# Computed redesign of a helical minibinder against a DUF1905 domain-containing protein

The target is a DUF1905 domain-containing protein from the Microgenomates group; the sequence used may be one domain of it.

Target sequence: MQKTFTFSEQIFIYPGKAAWHFVTVPTKIASEIDYYFEHAKRGWGSLRVSVLVGRTTWETSIFPNKKTKTYLLPLKAAVRTTENLVAGENCTIALTLADN

Starting binder sequence: DPDAMALLERFLRFLDSKDLSEDERDDMLDLFEDANRKARPEDFYRAVSRALERGDETSAEEMAELLRRLARENQ

Structure prediction before any mutation:
């Protein structure tokens, strides 16, 4: 089974000198992901995803935030440069998960 | 019940304390993500937490080797 979830959320910087960039997978999308892919979770509930932003696709993991019932998605430097992603702006994201 | 967010945040602060380029930090995050997925949760938590507690005594290279080893254990 393969499913794609599309959403737009603000890019934010995690405090520190590294200036890590993230996007939050909002609660509604996170609950849909959990409904279909609970059995695919690894470690402490992380999920492997394929991410599409603009014209760039890459593989990464999303990490659960149990306090907010969301996931964190990291936005790596190479992707940010290629797609001109800037903190404070909204980013449209397509996450694809597969149940193999 | 280990908190994945708390461990990730500790790891990010560890990387912030090292003299790494942005690309090198991203590579380290990839190793962390891969090890978190592949290793047994308790083994991952224990090993990574011990390395993080050592702070300055753990080098970025030692952490990378640890993460690669954890990803290879398959359980």

All structures and effects reported here were computed from models of the complex; none was measured by experiment.

## Helix 2 and the target's Lys76–Arg80 edge

The first step combined two changes in the binder's helix 2, E22A/D26W, with the starting design as the baseline. In the modelled complex with the target, this variant was predicted to bind less favorably than the baseline, which was kept. Glu22 had formed a salt bridge with the target's Arg80 and touched Ala77; Ala22 kept no steady contact. Asp26 had hydrogen-bonded to the backbone of Ala77, whereas Trp26 lay against Trp20, Pro74, Leu75 and Lys76. The added aromatic surface probably did not repay the lost charge pairing and hydrogen bond, though the two changes were not separated.

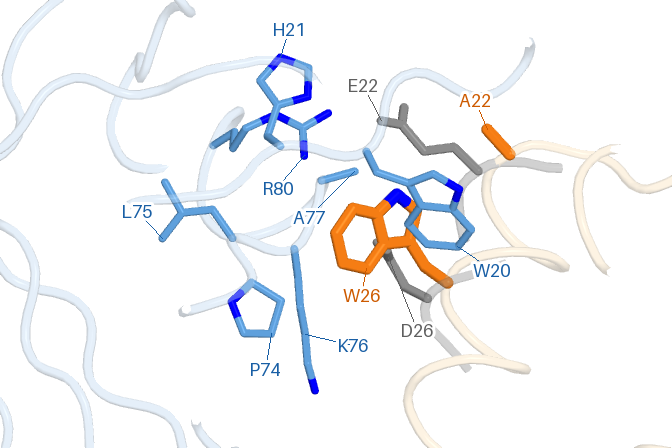
Close-up of E22A/D26W near target residues Trp20, Pro74, Lys76, Ala77 and Arg80, with the old side chains gray, the new ones orange and the target's residues blue. In every panel, a dashed line is a polar contact in that particular model; a bond that most other predictions lack is treated as absent in the text.

The next step made a single change further along helix 2, D30E. Relative to the baseline, it was predicted to make the interaction with the target neither clearly stronger nor weaker, so the baseline stood. Asp30 had formed a salt bridge with the target's Lys76, and Glu30 made no steady contact. Both side chains are acidic, so the general attraction to a lysine may have survived the loss of the defined pair.

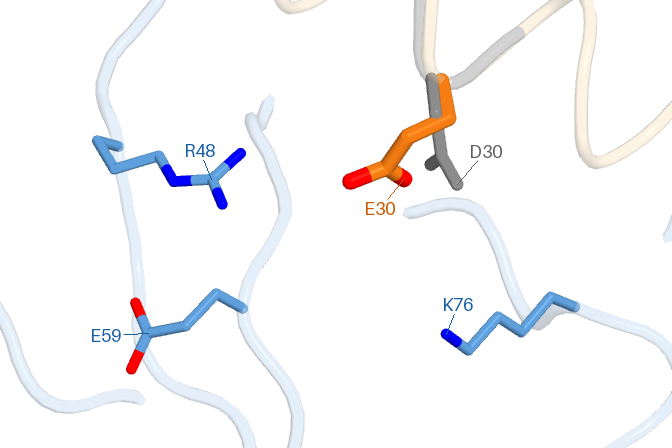
Close-up of D30E with target residues Arg48, Glu59 and Lys76.

## The N-terminal segment and helix 1

P2R changed a residue in the loop that precedes helix 1. Note on P2R: predicted binding stayed about where it was, and the baseline was retained. Pro2 had made only a marginal contact with the target's Trp44, and Arg2 made no steady one. The binder's Pro41 also lost its contact with Trp44. With so little interaction at position 2 to begin with, a small effect is unsurprising.

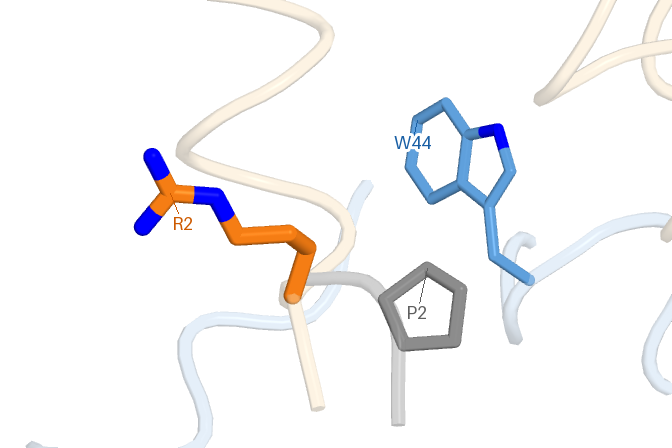
Close-up of P2R beside the target's Trp44.

The following step paired a change in helix 1 with one in helix 2, R13W/D30Y. It was expected to weaken the complex with the target, and the baseline was not replaced. Arg13 had hydrogen-bonded to the target's Tyr14; Trp13 rested on Gly16 instead. Asp30 gave up its salt bridge with Lys76, and Tyr30 made only slight contact with Arg48. A new hydrogen bond from the binder's Glu9 to Tyr14 did not offset this. An uncharged tyrosine cannot pair with a lysine as aspartate does, which may be part of the cost, but the pair was tested only together.

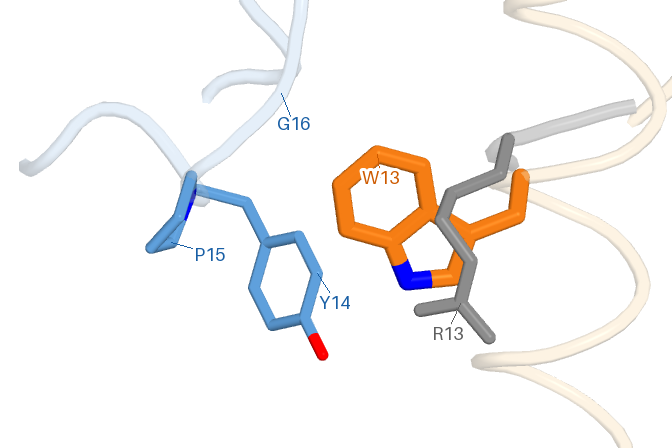
Close-up of R13W with target residues Tyr14, Pro15 and Gly16.

A4Y put a larger, aromatic side chain near the start of helix 1. Grafting it onto the baseline was predicted to leave the grip on the target about the same, and the baseline stayed in place. Ala4 had touched the target's Trp44, and Tyr4 did too. Nearby, the binder's Asp3 gained a salt bridge with Lys67 and Asn36 gained contact with Trp44, while Pro41 and Tyr45 lost theirs with that tryptophan. The gains and losses may simply have cancelled.

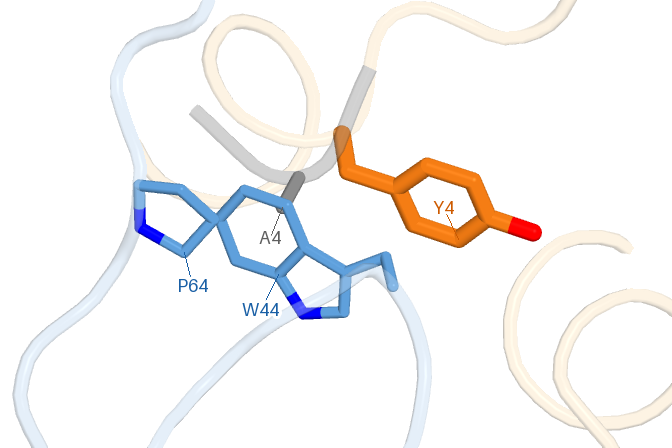
Close-up of A4Y with target residues Trp44 and Pro64.

## Position 33 and the target's strand residues

E33Q replaced an acidic residue in helix 2 with its neutral counterpart. On the computed evidence, it was close to a non-event for binding, and the baseline did not move. Glu33 had hydrogen-bonded to the target's Thr60, touched Ser61 and Phe63, and formed a salt bridge with Lys76. Gln33 lost the salt bridge but kept the other contacts and added a hydrogen bond to the backbone of Ser61. Glutamine is similar in size and still polar, which probably made up for the missing charge.

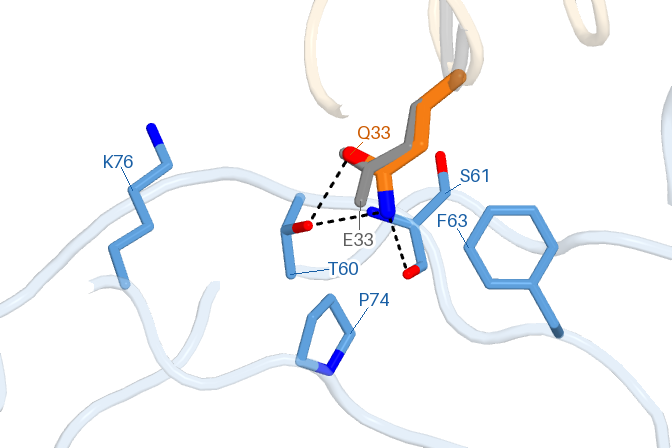
Close-up of E33Q with target residues Thr60, Ser61, Phe63, Pro74 and Lys76.

The next step joined two changes in helix 2 with one in helix 3, R25F/E33W/F44L. In the modelled complex, this variant was predicted to bind far less favorably than the baseline, which was retained. Phe25 kept Arg25's contact with the target's Trp20 but lost the one with Ala18. Trp33 stayed against Ser61 and Phe63 without the hydrogen bond to Thr60 or the salt bridge with Lys76. Leu44 still touched Trp44. The whole binder also shifted on the target, and Leu29 lost its contact with Trp20. The lost polar contacts may have contributed, but the shift prevents blaming any one change.

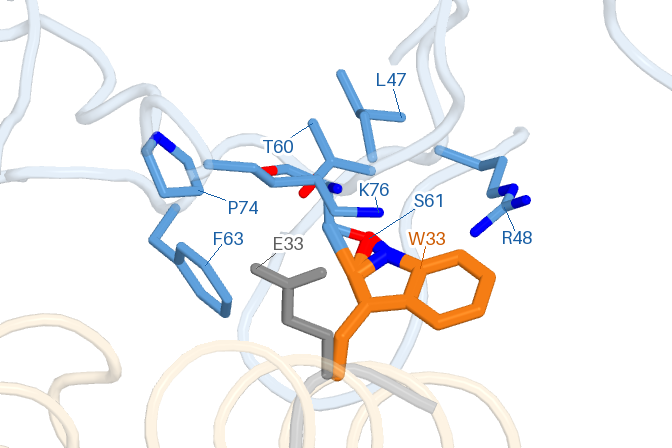
Close-up of E33W with target residues Arg48, Thr60, Ser61, Phe63 and Lys76.

Three changes spread over the loop and the first two helices came next, D1R/E9R/E33D. Relative to the baseline, they were predicted to make the interaction neither clearly stronger nor weaker, and none was carried forward. Asp1 had paired with the target's Lys66, which Arg1 now faced with like charge. Arg9 still lay against Tyr14, as Glu9 had. Asp33 exchanged the contacts with Thr60 and Lys76 for a salt bridge with Arg48 and a hydrogen bond to Ser61, and it still touched Phe63. The new polar contacts at position 33 may have balanced the poorer charge match at position 1.

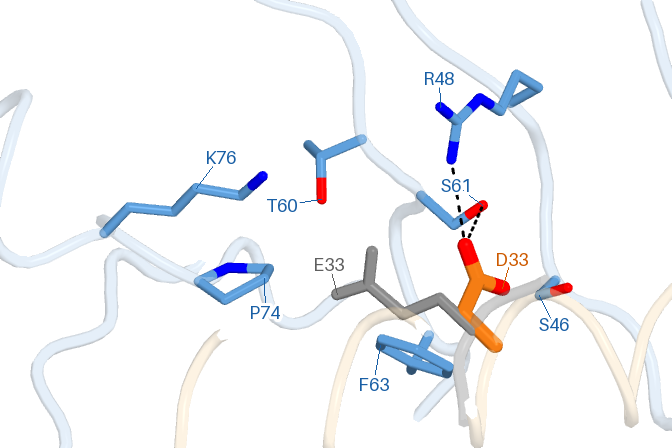
Close-up of E33D with target residues Ser46, Arg48, Ser61, Phe63 and Lys76.

## Helix 3 and the target's Trp44 loop

E22L/L29Y/P41D combined two changes in helix 2 with one at the start of helix 3. Note on this trio: predicted binding stayed roughly put, and so did the baseline. Leu22 lost the salt bridge with the target's Arg80 and scarcely met Ala77. Tyr29 gave up Trp20, kept Pro74 and gained a hydrogen bond to Thr60. Asp41 kept the contacts Pro41 had made with Gly43 and Trp44, and added a salt bridge with Arg42 and a hydrogen bond to the backbone of Gly43. An acid suits the arginine there, so position 41 may have offset losses elsewhere, although the trio was not taken apart.

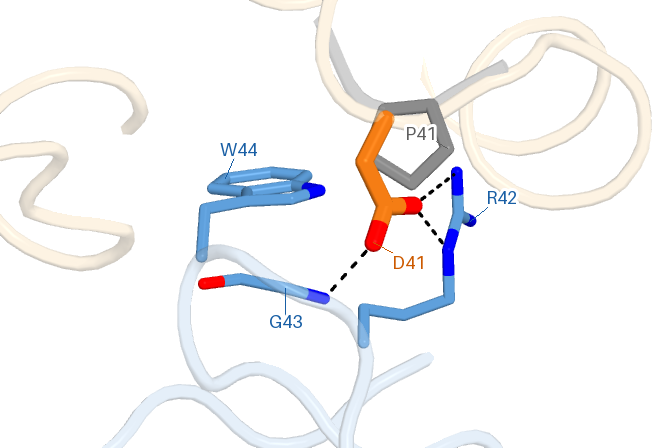
Close-up of P41D with target residues Arg42, Gly43 and Trp44, the old binder laid onto the new pose.

The next step coupled a change in helix 1 with another at the start of helix 3, M5V/P41S. It was expected to strengthen the complex with the target, and both changes entered the baseline. Met5 had touched the target's Phe63, Asn65 and Leu72; Val5 touched these and Pro64, and its backbone hydrogen-bonded to that of Pro64. Ser41 kept the contact with Gly43 but not Pro41's contact with Trp44. The compact, nonpolar valine appears to suit this greasy patch, but the gain belongs to the pair as tested.

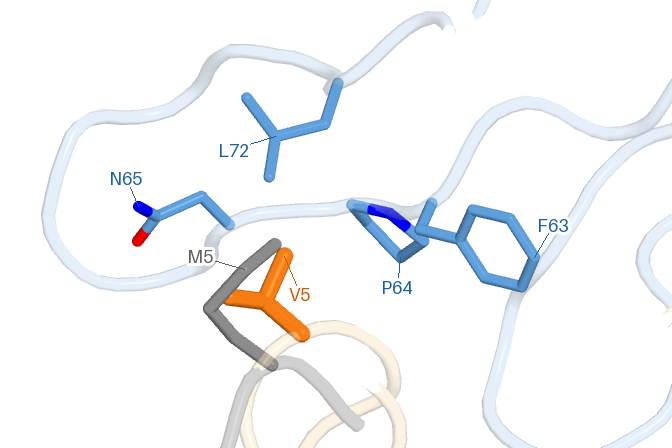
Close-up of M5V with target residues Phe63, Pro64, Asn65 and Leu72.

## Helix 1 and its neighbors on the new baseline

A4Y returned on this baseline together with two changes in helix 2, as A4Y/E22D/D23N. Grafting the three onto the baseline was predicted to loosen its grip on the target, and they were dropped. Tyr4 kept Ala4's contacts with the target's Trp44 and Phe63 but lost Pro64. Asp22 still touched Ala77 without the salt bridge to Arg80 that Glu22 had made, and Asn23 lost a marginal contact with Ala77. Val5 lost its backbone hydrogen bond to Pro64. Aspartate is shorter than glutamate, which may explain the missing salt bridge, but the share of each change is unknown.

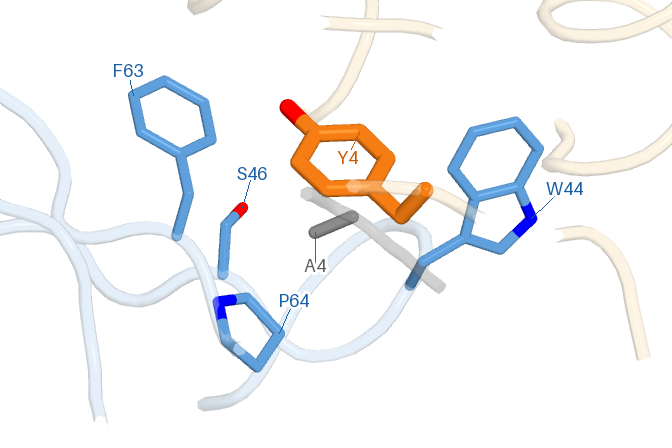
Close-up of A4Y with target residues Trp44, Ser46, Phe63 and Pro64.

V5I/D16E/D30P altered two positions in helix 1 and one in helix 2. By the computed ranking, the combination was a loss for binding, and the baseline was unchanged. Ile5 kept Val5's side-chain contacts with the target's Phe63, Pro64, Asn65 and Leu72 but not the backbone hydrogen bond to Pro64. Glu16 hydrogen-bonded to the backbone of Lys17 only, where Asp16 had also reached that of Ala18. Pro30 lost the salt bridge with Lys76. Fewer polar contacts may explain the drop; no single change can be held responsible.

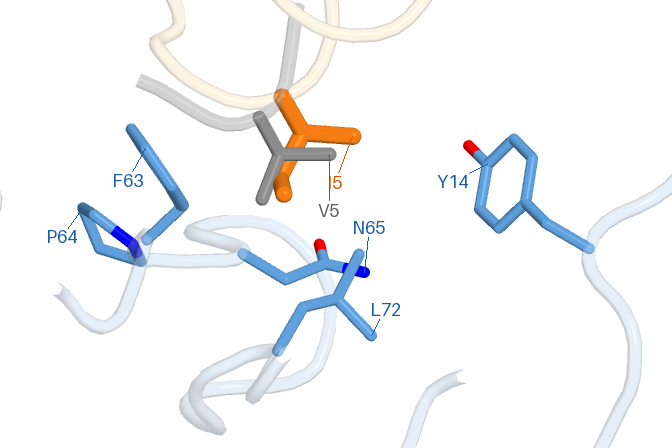
Close-up of V5I with target residues Tyr14, Phe63, Pro64, Asn65 and Leu72.

E9D shortened an acidic side chain in the middle of helix 1. In the modelled complex, the E9D variant was predicted to bind more favorably than the baseline, and Asp9 was carried forward. Like Glu9, it hydrogen-bonded to the target's Tyr14 and lay against its ring. Nearby, the binder's Asp16 exchanged a hydrogen bond to the backbone of Ala18 for one to Trp20, and touched Ala18. The shorter acid may fit slightly better here, but these modest differences do not fully explain the gain.

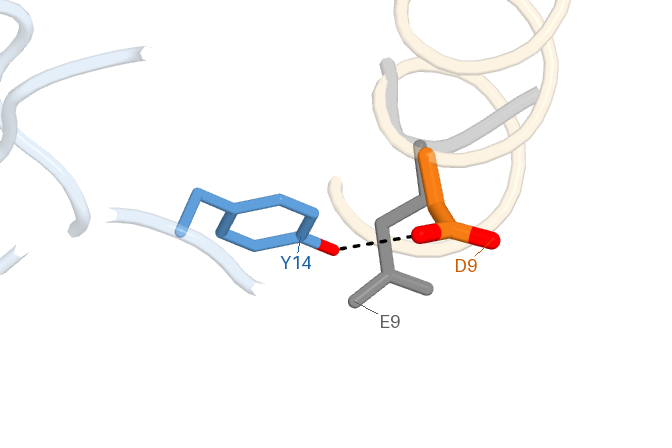
Close-up of E9D beside the target's Tyr14.

## Helix 2 and the nonpolar core on the updated baseline

D30Y/E33S changed two neighboring acidic positions in helix 2. Relative to the baseline, it was predicted to make the interaction with the target much weaker, and it was discarded. Tyr30 made no steady contact, so the salt bridge from Asp30 to the target's Lys76 was gone. Ser33 kept only Phe63, losing Glu33's hydrogen bonds to Thr60 and the backbone of Ser61 as well as its own salt bridge with Lys76. Removing both acids near one lysine probably hurt.

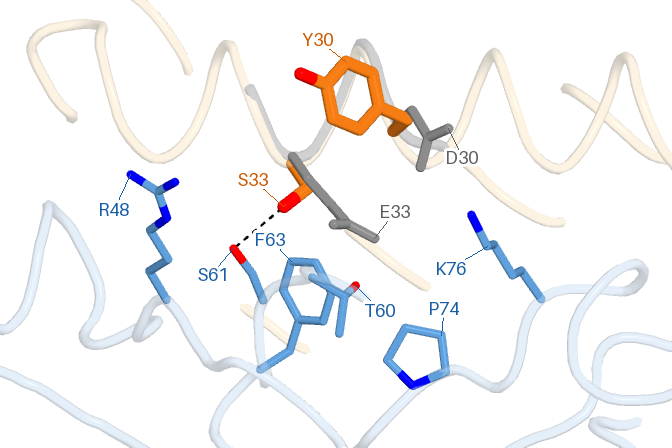
Close-up of D30Y/E33S with target residues Arg48, Thr60, Ser61, Phe63 and Lys76.

L12W/N36F placed larger aromatic side chains in helix 1 and helix 2. Note on this pair: predicted binding went down sharply, and the baseline remained. Trp12 still touched the target's Trp20 and Phe22 but lost Tyr14. Phe36 gained contact with Trp44, Ser46 and Phe63, while Asn36's hydrogen bond to Ser46 and its backbone bond to Gly43 disappeared. Val5 and Leu8 also lost nonpolar contacts. The bulk of Trp12 may have disturbed the helix 1 packing, though the pair was tested only together.

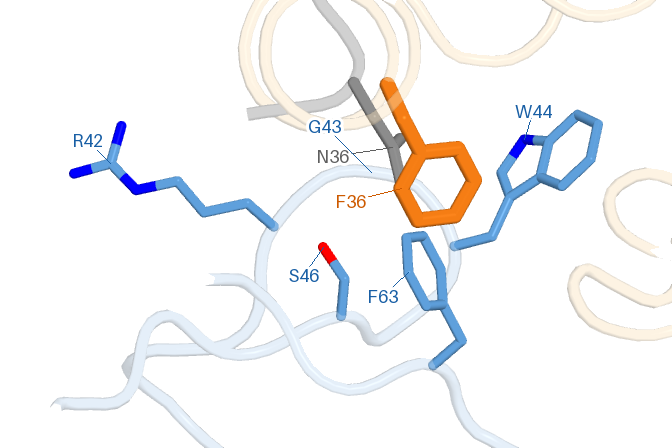
Close-up of N36F with target residues Gly43, Trp44, Ser46 and Phe63.

L15Q/D23N exchanged a nonpolar residue in helix 1 for a polar one and neutralized an acid in helix 2. It was expected to weaken the complex with the target greatly, and neither change was kept. Gln15 still touched the target's Trp20, as Leu15 had, and Asn23 kept the marginal contact with Ala77. Asp16 lost its hydrogen bond to Trp20. A polar side chain against a tryptophan is likely a poorer match than leucine, but the contacts alone do not account for so large a drop.

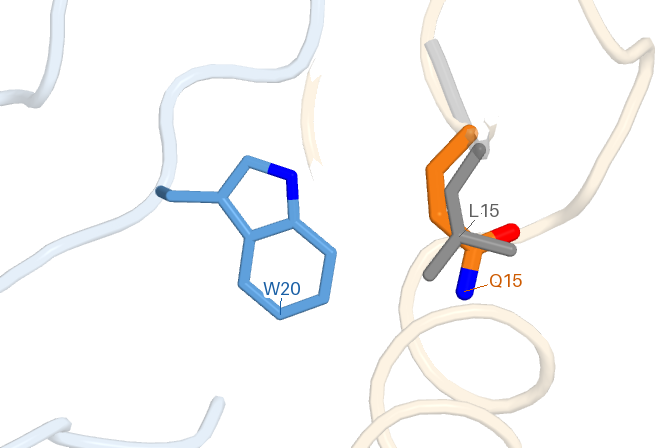
Close-up of L15Q beside the target's Trp20.

D1N/L29Q/Y45V touched the N-terminal loop, helix 2 and helix 3. Grafting these changes onto the baseline was predicted to loosen its grip on the target, and the baseline held. Asn1 gained a hydrogen bond to the backbone of Gly43. Gln29 kept Leu29's contacts with Trp20 and Lys76 but lost Pro74, and Val45 still touched Trp44. Val5 lost Leu72 and Leu12 lost Phe22. Placing a polar group in a nonpolar contact at position 29 may have contributed, without being isolated.

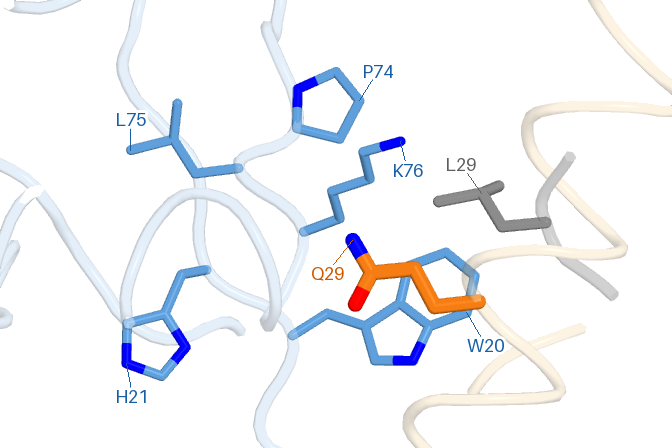
Close-up of L29Q with target residues Trp20, Pro74, Leu75 and Lys76.

## Positions 33 and 36 beside the target's Ser46

A4Y/E33G/N36W combined a change in helix 1 with two in helix 2. By the computed ranking, the trio was a gain for binding, and all three changes joined the baseline. Tyr4 had no steady contact, unlike Ala4. Gly33 lost every side-chain interaction of Glu33, but its backbone hydrogen-bonded to the target's Ser46. Trp36 lay against Gly45, Ser46, Phe63 and Pro64, replacing Asn36's hydrogen bonds, and the binder's Arg37 gained one to Ser61. The broad aromatic contact may have helped, but the trio was tested as a unit.

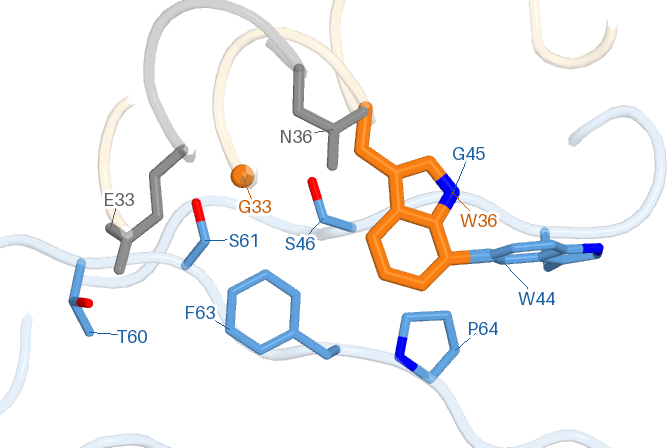
Close-up of E33G/N36W with target residues Gly45, Ser46, Ser61, Phe63 and Pro64.

W36A then tested the new tryptophan in helix 2 by itself. In the modelled complex, the W36A variant was predicted to bind about as favorably as the baseline, which was left as it was. Ala36 touched only the target's Trp44, and the hydrogen bonds from Gly33 to Ser46 and from Arg37 to Ser61 were lost. The binder's Leu8 and Phe32 gained contact with Trp44, which may have compensated. The earlier gain therefore cannot be assigned to Trp36 alone.

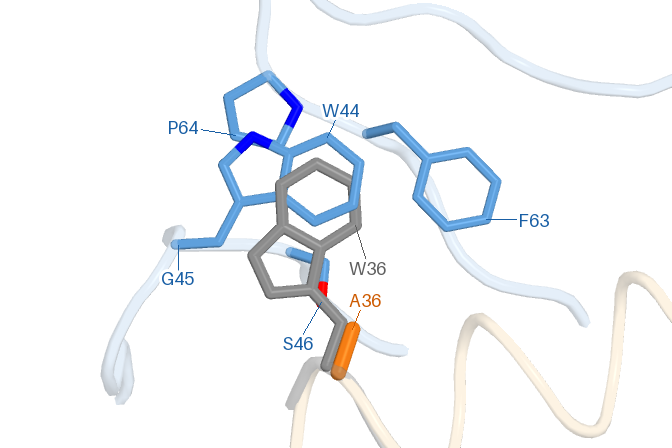
Close-up of W36A with target residues Trp44, Gly45, Ser46, Phe63 and Pro64.

The best design overall was thus the A4Y/E33G/N36W baseline, which also carries M5V, P41S and E9D. It was predicted to bind far better than the starting design.

Final binder sequence: DPDYVALLDRFLRFLDSKDLSEDERDDMLDLFGDAWRKARSEDFYRAVSRALERGDETSAEEMAELLRRLARENQ

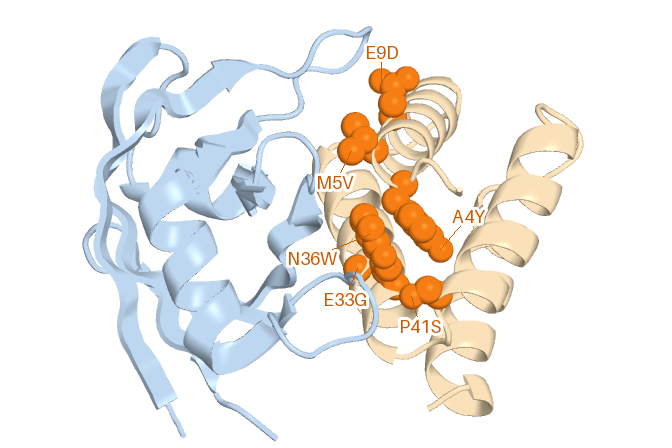
The whole final complex, with the target pale blue, the binder pale orange and the side chains that differ from the start shown as orange spheres.

## What this target wants from a binder

The predictions favor a nonpolar ridge on helix 1. Leu12 and Leu15 meet the target's Tyr14, Trp20 and Phe22, and the combinations that put tryptophan at 12 or glutamine at 15 fell sharply. Leu8 extends this ridge to Phe63. Position 5 wants a compact nonpolar side chain: valine arrived in a winning pair, while isoleucine appeared only in a losing trio. In helix 2, Leu29 and Phe32 continue the nonpolar surface.

Around it, acids suit the target's polar and basic rim. Aspartate at 9, facing Tyr14, is the best-supported single choice. Asp16 serves the Lys17–Ala18 backbone, and Asp26 that of Ala77. Glu22 pairs with Arg80, though losing that pair was tolerated in one combination. Asp30 pairs with Lys76; glutamate was tolerated there, whereas tyrosine and proline appeared only in losing combinations.

Position 33 depends on its surroundings. Glutamine was tolerated, and glycine worked alongside Trp36, but serine and tryptophan occurred in sharply weaker combinations. Tryptophan at 36 is compatible with the best design, yet alanine was predicted to do about as well.

The main things to avoid are polar substitutions in the nonpolar ridge, extra bulk where leucine already fits, and the loss of several acids at once near Lys76. Most of these lessons rest on combined changes, so they are best treated as computed preferences to be tested one position at a time.